User: What surface of the TfoX N-terminal domain-containing protein from Hyphomicrobiales does this nanobody cover?

Target: MLSQGELDDLFCAFGPVRTRPMFGGGGLYADGLMFAIDVDDCIFLKADSSLAEELERRGCRRFAYLARGREVKLNFWSVPEDALDAPEEMARLAHAALAYARSVAEQKARSGKARSSRPHKPPR

Starting nanobody: QVQLVESGGGLVQAGGSLRLSCAASGFTSSSYITRWYRQAPGKEREWVAAIYSKSGDTYYADSVKGRFTISRDNAKNTVYLQMNSLKPEDTAVYYCNVLVMLSGGRLKSYWGQGTQVTVSA

Backbone model:
């Protein structure tokens, strides 16, 4: 996991980023939405098809892991090296990722995949 | 091996000036963030300034804005911190740091050994 100071440098033109531990790494959050992940100090942005196509053309790689011997690919793509040193370009990419994360959250809310019928009664 | 060599520290009277240098070698990336930090005795290390090597964008902590200027000489692969109107509160060890992307997309930071700046009243 990158330090908070390193994340602040990378995303200085984008805005504040918060981290939350997750299996295999950390989630990167803005506006309460996970827009990226940090796995082994590699940043991967949540990418819709348009962003994914751009990042692929720039030589970035898609995040993948093994589950039960098969490769599972997620919609997260590595940041390009030339964005490291271009804070406005990093901000543009991060905003695109955040916009996609927001659209996914809104779609889930509209589809009725809302909270399960969870009883109020606390377990004992 | 990535190496950062800081120089230019010393003793200076209040109101004076110093220029720190951070010469970087041992890496081939042209894209990286160079940062200056400082640590006064008994205090936490604090960020001072940053420069983005490709864009040339610069950023400063509020405590040094208008007095310090970070700059880069691309031909020498060297970053400078021009410190003007120095105050006793600026007394600290100053550290150079770079954040660079390694092969495979792994990000890594490197630290220099530090250079002492002492500002007398």
């Amino acid at each position: 996991m990158l330090s908070q100071g390193e994340l602040d440098d990378l995303f200085c033109a984008f805005g504040p980023v918060r981290t939350r531990p997750m299996f295999g790494g950390g989630g990167l959050y803005a506006d309460g939405l996970m827009f990226a992940i940090d796995v082994d100090d590699c940043i991967f942005l949540k990418a819709d098809s348009s962003l994914a196509e751009e990042l692929e053309r720039r030589g970035c790689r898609r995040f993948a892991y093994l589950a039960r011997g098969r490769e599972v690919k997620l919609n997260f793509w590595s940041v390009p090296e030339d964005a490291l040193d271009a804070p406005e370009e990093m901000a543009r990419l991060a905003h695109a990722a955040l916009a996609y994360a927001r659209s996914v959250a809104e779609q889930k809310a509209r589809s009725g995949k809302a909270r399960s019928s969870r009883p109020h009664k606390p377990p004992r | 091996q990535v190496q950062l060599v800081e120089s230019g520290g010393g003793l200076v009277q209040a109101g004076g000036s110093l220029r720190l240098s951070c010469a970087a070698s041992g890496f081939t990336s042209s894209s990286y963030i160079t940062r200056w930090y400082r640590q006064a005795p008994g205090k936490e290390r604090e960020w001072v300034a940053a420069i983005y090597s490709k864009s040339g964008d610069t950023y400063y902590a509020d405590s040094v804005k208008g007095r310090f200027t970070i700059s880069r000489d691309n031909a020498k692969n060297t970053v400078y911190l021009q410190m003007n109107s120095l105050k006793p509160e600026d007394t600290a060890v100053y550290y150079c740091n770079v954040l660079v992307m390694l092969s495979g997309g792994r990000l890594k930071s490197y630290w220099g050994q530090g250079t002492q700046v002492t500002v007398s009243a």

Expert: It covers a largely acidic surface, including the target's helical residues Glu6, Asp9, Glu81 and Asp85 and the loop residue Asp41. Among them lie nonpolar side chains such as Leu2, Leu10, Leu84 and Pro87. All structures and binding outcomes here are computed, not measured. Numbering runs sequentially along each chain, without an antibody scheme.

User: The binder's Tyr52, in CDR2, hydrogen-bonds to the backbone of target Asp9 and packs against Cys12, Asp85 and Pro87. Is Tyr52 to Val a gain, a loss or neutral?

Expert: A large predicted loss. The mutant has no reliable docked position, perhaps because valine is too short to span those residues. The starting nanobody remains the working design.

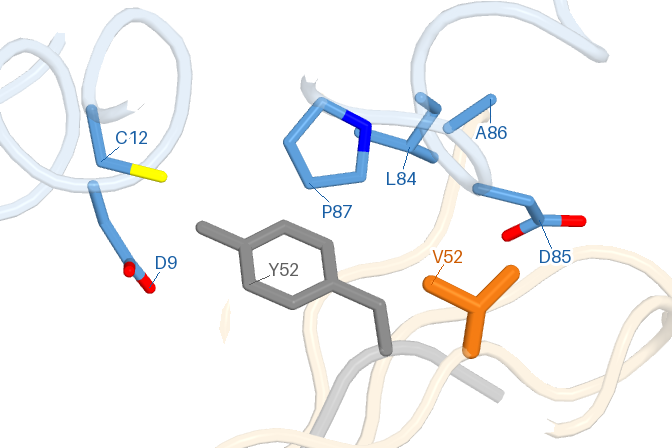
Tyr52 to Val near target Asp9, Cys12, Asp85 and Pro87, with the old side chain gray, the new one orange and target residues blue. Only one of the repeated predictions is pictured each time, with dashes for its possible hydrogen bonds; the text follows the consensus of the predictions, so the two can differ.

User: Give me a call on Tyr52 to Glu, replacing the same contacts: keep, cut or indifferent?

Expert: Cut; predicted binding is far worse. The model cannot place this mutant confidently. Glutamate probably suffers from bringing negative charge near target Asp9 and Asp85 while giving up the ring.

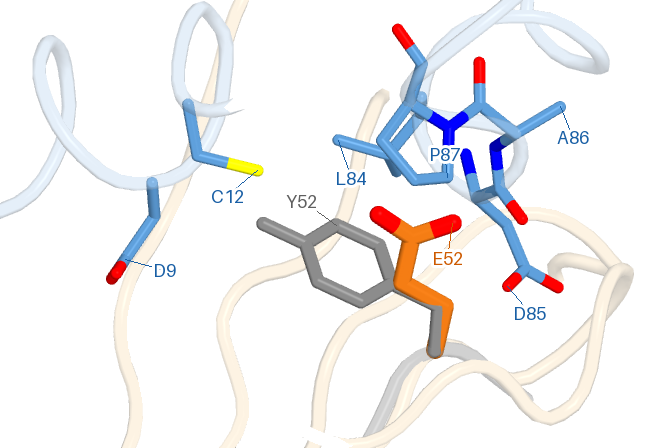
Tyr52 to Glu, laid onto the earlier design's pose, near target Asp9, Cys12, Asp85 and Pro87.

User: In CDR3, the binder's Arg106 rests against target Asp41. Does Arg106 to Asn strengthen binding?

Expert: No, predicted binding weakens sharply, and no convincing complex forms. Arginine's length and positive charge plausibly suit this acidic loop, and asparagine offers neither.

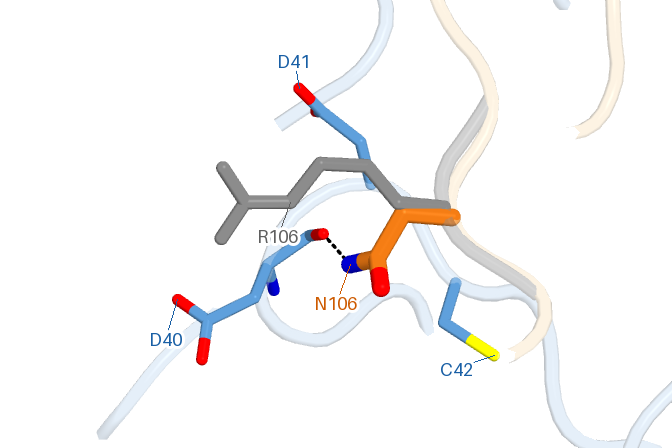
Arg106 to Asn beside target Asp40, Asp41 and Cys42.

User: The binder's Leu107 contacts target Leu2, Leu10 and Leu84, and its backbone hydrogen-bonds to that of Asp41. What is the expected outcome of Leu107 to Ile?

Expert: Likely much improved, and this becomes the working design. Isoleucine keeps those contacts and adds target Ile43, so branching nearer the backbone may fit this hydrophobic patch better. Elsewhere, binder Met101 reaches target Leu84. Target Asp85 gains packing from binder Ile33 and a hydrogen bond from the Tyr32 backbone, while losing its packing with Ser31.

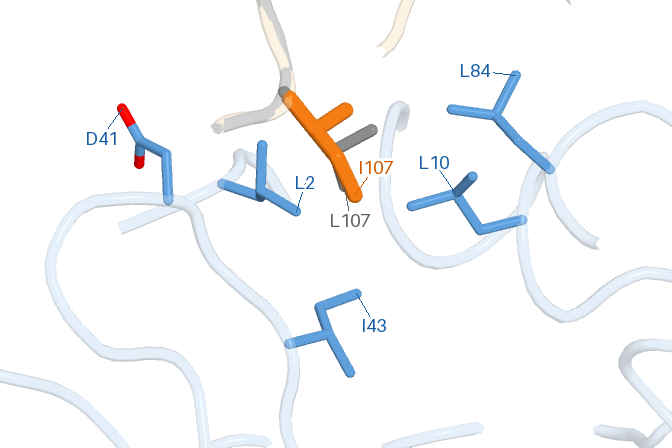
Leu107 to Ile among target Leu2, Leu10, Asp41, Ile43 and Leu84.

User: With Ile107 present, binder Tyr52 keeps its contacts and also packs on target Asp9. Would Tyr52 to Val leave binding unaffected here?

Expert: No, predicted binding drops steeply, again without a dependable pose. The better CDR3 apparently cannot compensate for losing the ring.

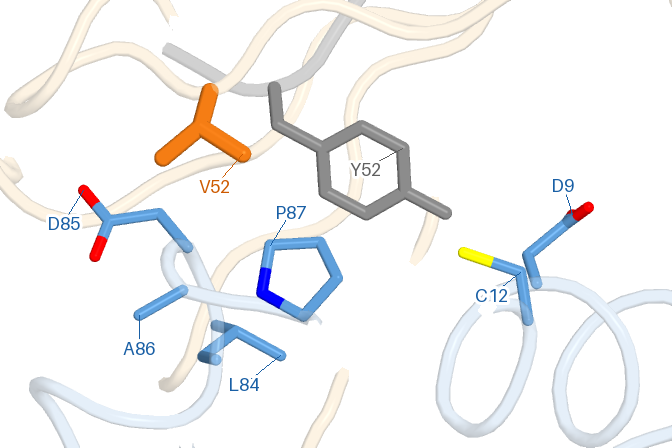
Tyr52 to Val in the Ile107 design, near target Asp9, Cys12, Asp85 and Pro87.

User: The binder's Ser109, in CDR3, hydrogen-bonds to target Glu6. Up, down or flat for Ser109 to Leu?

Expert: Far down in the prediction, with the binding position left uncertain. Leucine cannot make that hydrogen bond and probably puts nonpolar bulk against the carboxylate.

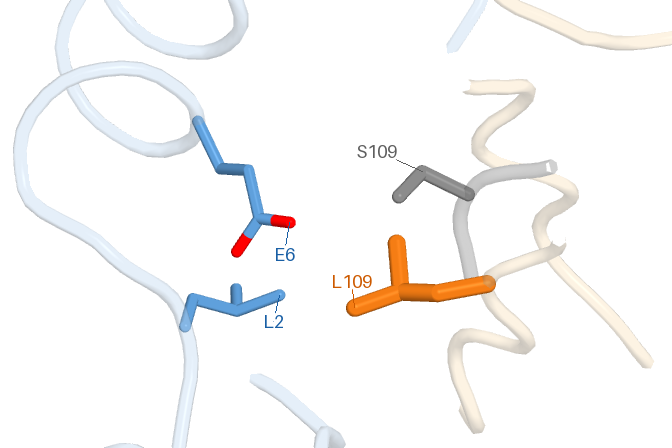
Ser109 to Leu near target Leu2 and Glu6.

User: The binder's Ser53, in CDR2, hydrogen-bonds to target Asp85. Would you label Ser53 to Arg a gain, a loss or neutral?

Expert: A predicted gain, carried into the working design alongside Ile107. Arginine only grazes Asp85, so the contacts do not explain it. General attraction to the acidic surface is one possibility.

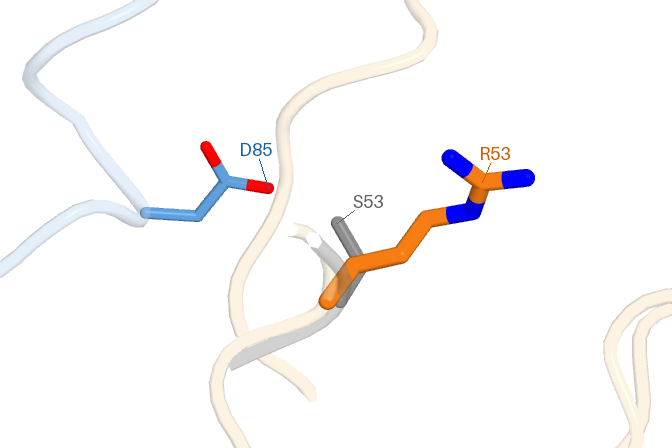
Ser53 to Arg beside target Asp85.

User: Binder Tyr52 still bonds to the target Asp9 backbone and lies against Asp9, Cys12, Asp85 and Pro87. Keep, cut or indifferent on Tyr52 to Arg?

Expert: Cut; predicted binding worsens. Arginine hydrogen-bonds to the backbones of target Asp9 and Leu84 and packs on Asp85 and Pro87, but no longer on Asp9 or Cys12. Binder Ile33 and Met101 also lose contact with Leu84. A flexible chain seems a poor substitute for the flat ring, even with a suitable charge.

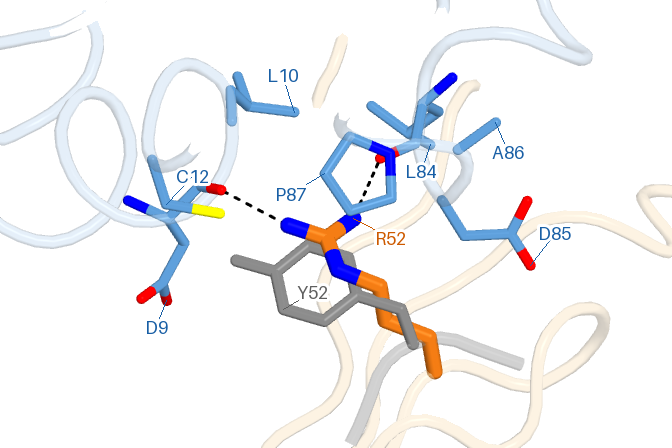
Tyr52 to Arg near target Asp9, Cys12, Leu84, Asp85 and Pro87.

User: In CDR1, the binder's Ile33 packs against target Asp9, Leu84 and Asp85. Does Ile33 to Asn bring stronger binding?

Expert: Yes, stronger binding is predicted, and Asn33 joins the working design. It packs on Asp85 and hydrogen-bonds to it, suggesting that a small amide suits this acidic spot better than a hydrocarbon.

The surrounding interface shifts too. Binder Arg35 gains a hydrogen bond to the target Leu84 backbone, and framework Tyr37 meets target Gly5 and Glu6. Binder Ser29 and Ser31 let go of target Glu81, and the Tyr32 backbone loses its bond to Asp85.

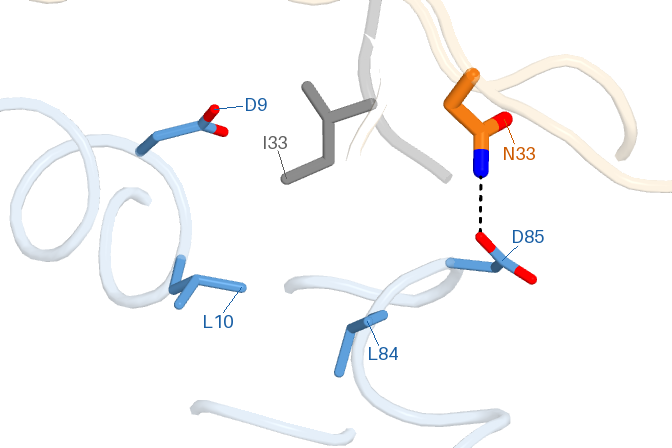
Ile33 to Asn near target Asp9, Leu10, Leu84 and Asp85.

User: Nearby, binder Ser31 only brushes target Asp85. What should I expect from Ser31 to Asn?

Expert: Binding is likely comparable, so the working design keeps serine. Asparagine makes equally little contact, as expected for a position at the interface's edge.

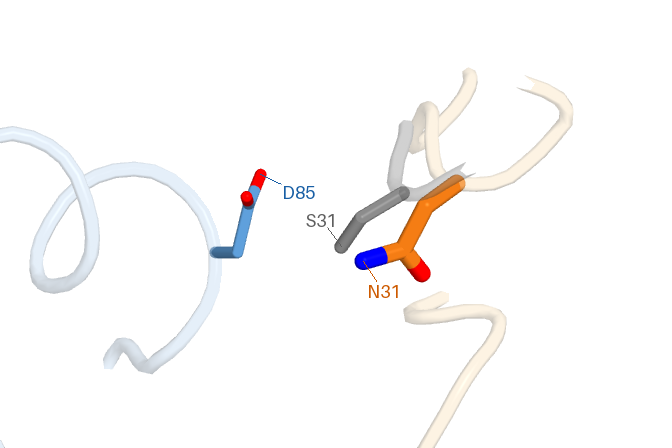
Ser31 to Asn near target Asp85.

User: The binder's Met101, in CDR3, lies against target Val79, Pro80, Glu81 and Leu84. Is it true that Met101 to Tyr leaves binding unaffected?

Expert: Yes, predicted binding is essentially unchanged, and methionine stays. Tyrosine packs on Pro80, Glu81 and Leu84 and hydrogen-bonds to the Val79 backbone. Either large, uncharged side chain seems to cover this patch adequately.

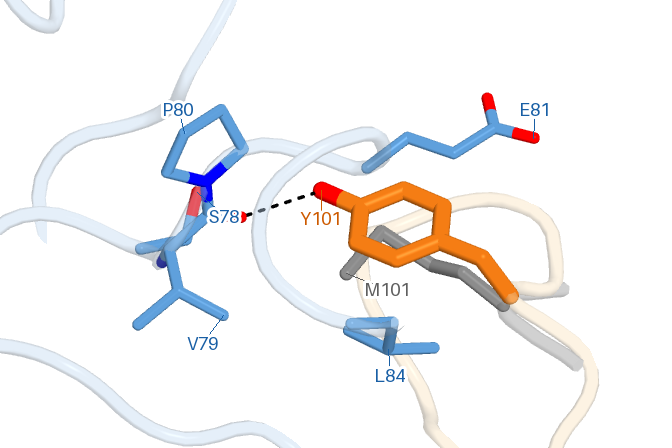
Met101 to Tyr beside target Val79, Pro80, Glu81 and Leu84.

User: In the design with Asn33, binder Tyr52 packs just on target Asp85 and Pro87. Does Tyr52 to Arg send binding up, down or flat here?

Expert: Down by a large margin in the model. Arginine forms a salt bridge with target Glu88, bonds to the Asp85 backbone and packs on Asp85 and Ala86, while binder Tyr59 gains packing on Glu88. These look favorable, so the contacts explain the drop poorly. Losing Pro87 may contribute, but the earlier arginine mutant keeps that contact and also fares worse, which points to the ring itself.

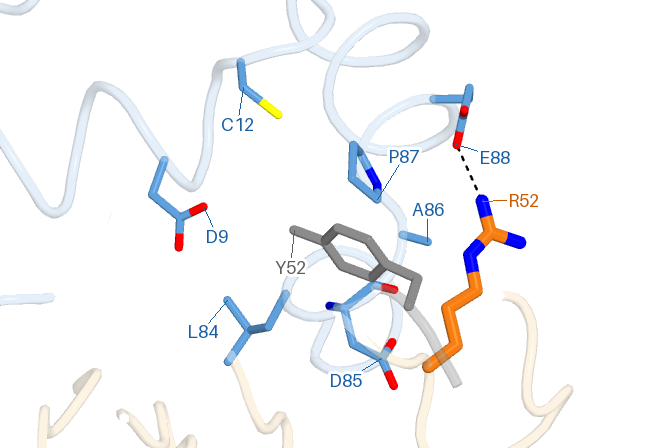
Tyr52 to Arg in the Asn33 design, near target Asp85, Ala86, Pro87 and Glu88.

User: Binder Asn33 packs against and hydrogen-bonds to target Asp85. Gain, loss or neutral for Asn33 to Tyr?

Expert: A large predicted loss. Tyrosine gives up those contacts and only skims target Asp9, Leu10 and Leu84. Binder Arg35 loses its bond to Leu84, and Tyr37 leaves Gly5 and Glu6, although the backbones of binder Arg53 and Lys54 now bond to Asp85. The ring may be too bulky for the fit that asparagine allows.

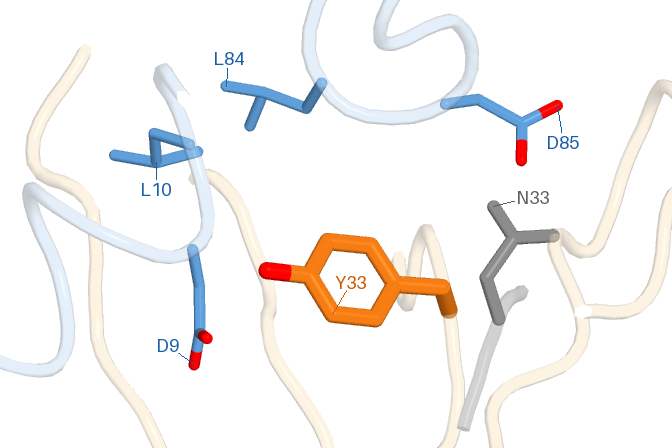
Asn33 to Tyr near target Asp9, Leu10, Leu84 and Asp85.

User: The binder's Leu99, in CDR3, touches target Leu10. What is your call on Leu99 to Met?

Expert: Indifferent; predicted binding is flat, so leucine stays. Methionine keeps Leu10 and also reaches target Glu6, Asp9 and Leu84, but binder Met101 loses Leu84. The changes may offset each other.

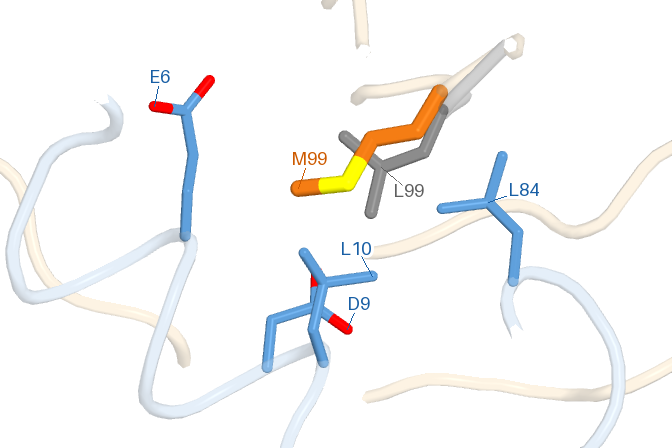
Leu99 to Met among target Glu6, Asp9, Leu10 and Leu84.

User: Binder Met101 covers target Val79, Pro80, Glu81 and Leu84. Does Met101 to Asp make binding stronger?

Expert: No, it is predicted to weaken. Aspartate still touches Glu81 and Leu84, but loses Val79 and Pro80 and puts its negative charge close to Glu81. Repulsion and reduced coverage probably both count, since the larger, neutral tyrosine is tolerated.

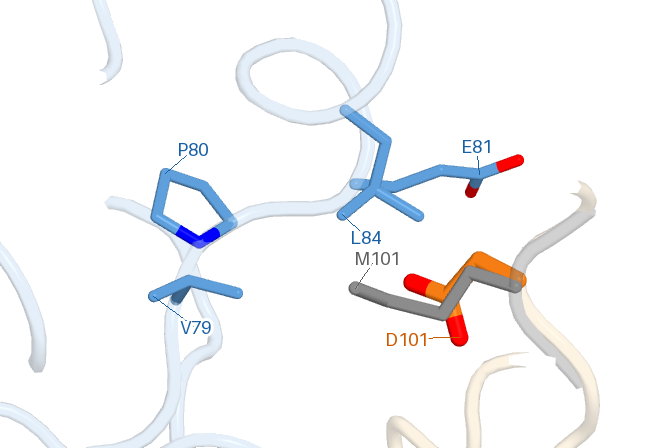
Met101 to Asp beside target Val79, Pro80, Glu81 and Leu84.

User: The binder's Val100, in CDR3, makes only marginal contact with target Leu84. What outcome is expected for Val100 to Thr?

Expert: Likely comparable to the working design, which keeps valine. Threonine has a similar shape and is just as marginal against Leu84, so its hydroxyl probably changes little.

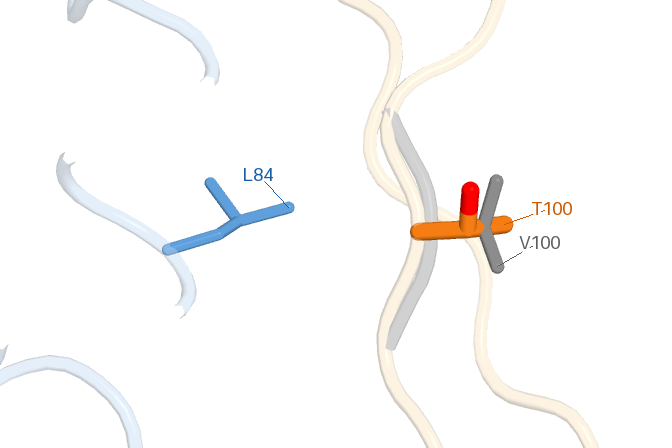
Val100 to Thr near target Leu84.

User: The binder's Tyr59, beside the CDR2 turn, packs on target Cys12, Ala13 and Pro87 and hydrogen-bonds to Glu88. Would Tyr59 to Pro leave binding unaffected?

Expert: No, predicted binding falls heavily. Proline makes no lasting target contact, and binder framework residue Trp47 loses its packing on target Asp8 and Cys12. Besides removing the ring and hydroxyl, proline may distort the binder's strand.

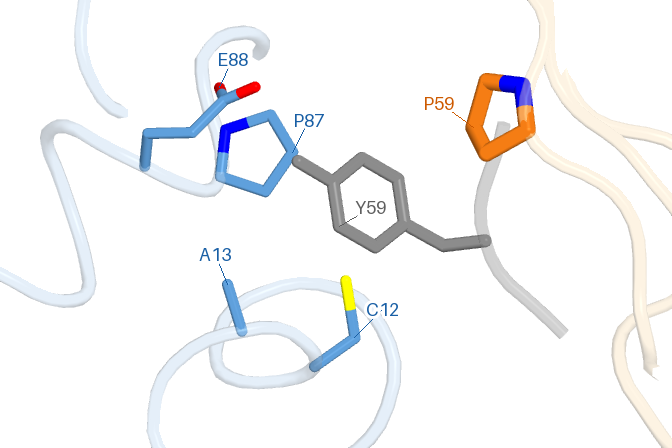
Tyr59 to Pro near target Cys12, Ala13, Pro87 and Glu88.

User: Which design is best overall?

Expert: The one combining Leu107 to Ile, Ser53 to Arg and Ile33 to Asn. Its predicted binding is far better than that of the starting nanobody, and its interface is modelled with confidence.

Final nanobody: QVQLVESGGGLVQAGGSLRLSCAASGFTSSSYNTRWYRQAPGKEREWVAAIYRKSGDTYYADSVKGRFTISRDNAKNTVYLQMNSLKPEDTAVYYCNVLVMLSGGRIKSYWGQGTQVTVSA

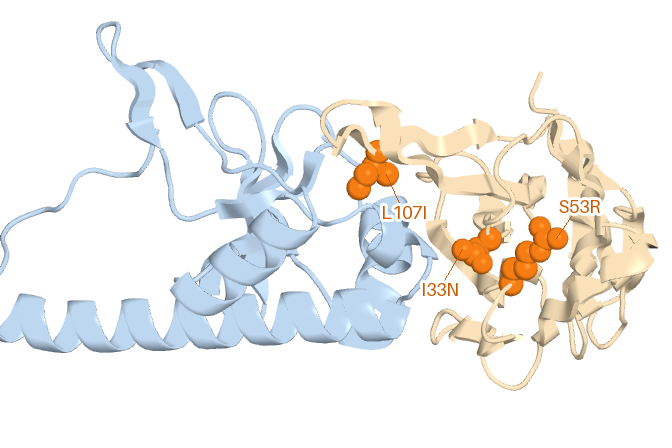
The final complex, with the target pale blue, the binder pale orange and the side chains that differ from the start as orange spheres.

User: What does this target want from a binder?

Expert: The predictions favor nonpolar packing flanked by polar partners for the target's acids. At binder position 107 they prefer isoleucine, against target Leu2, Ile43 and Leu84. They favor tyrosine at 52 and 59, both on target Pro87, and a large uncharged residue at 101 over Pro80 and Leu84. Position 99 accepts leucine or methionine, while the peripheral positions 31 and 100 tolerate conservative substitutions.

Among polar residues, they favor binder Asn33 for target Asp85, Ser109 for Glu6 and Arg106 for Asp41, plus Arg53 despite its scant contact. Binder Arg35 forms a salt bridge with target Asp9, and framework Tyr37 and Trp47 lie along the same helix, though no mutant tests these three.

They disfavor replacing Tyr52, even with a positive residue, and placing negative charge at 101 beside target Glu81. They also argue against a bulky ring at 33, leucine at 109, asparagine at 106 and proline at 59.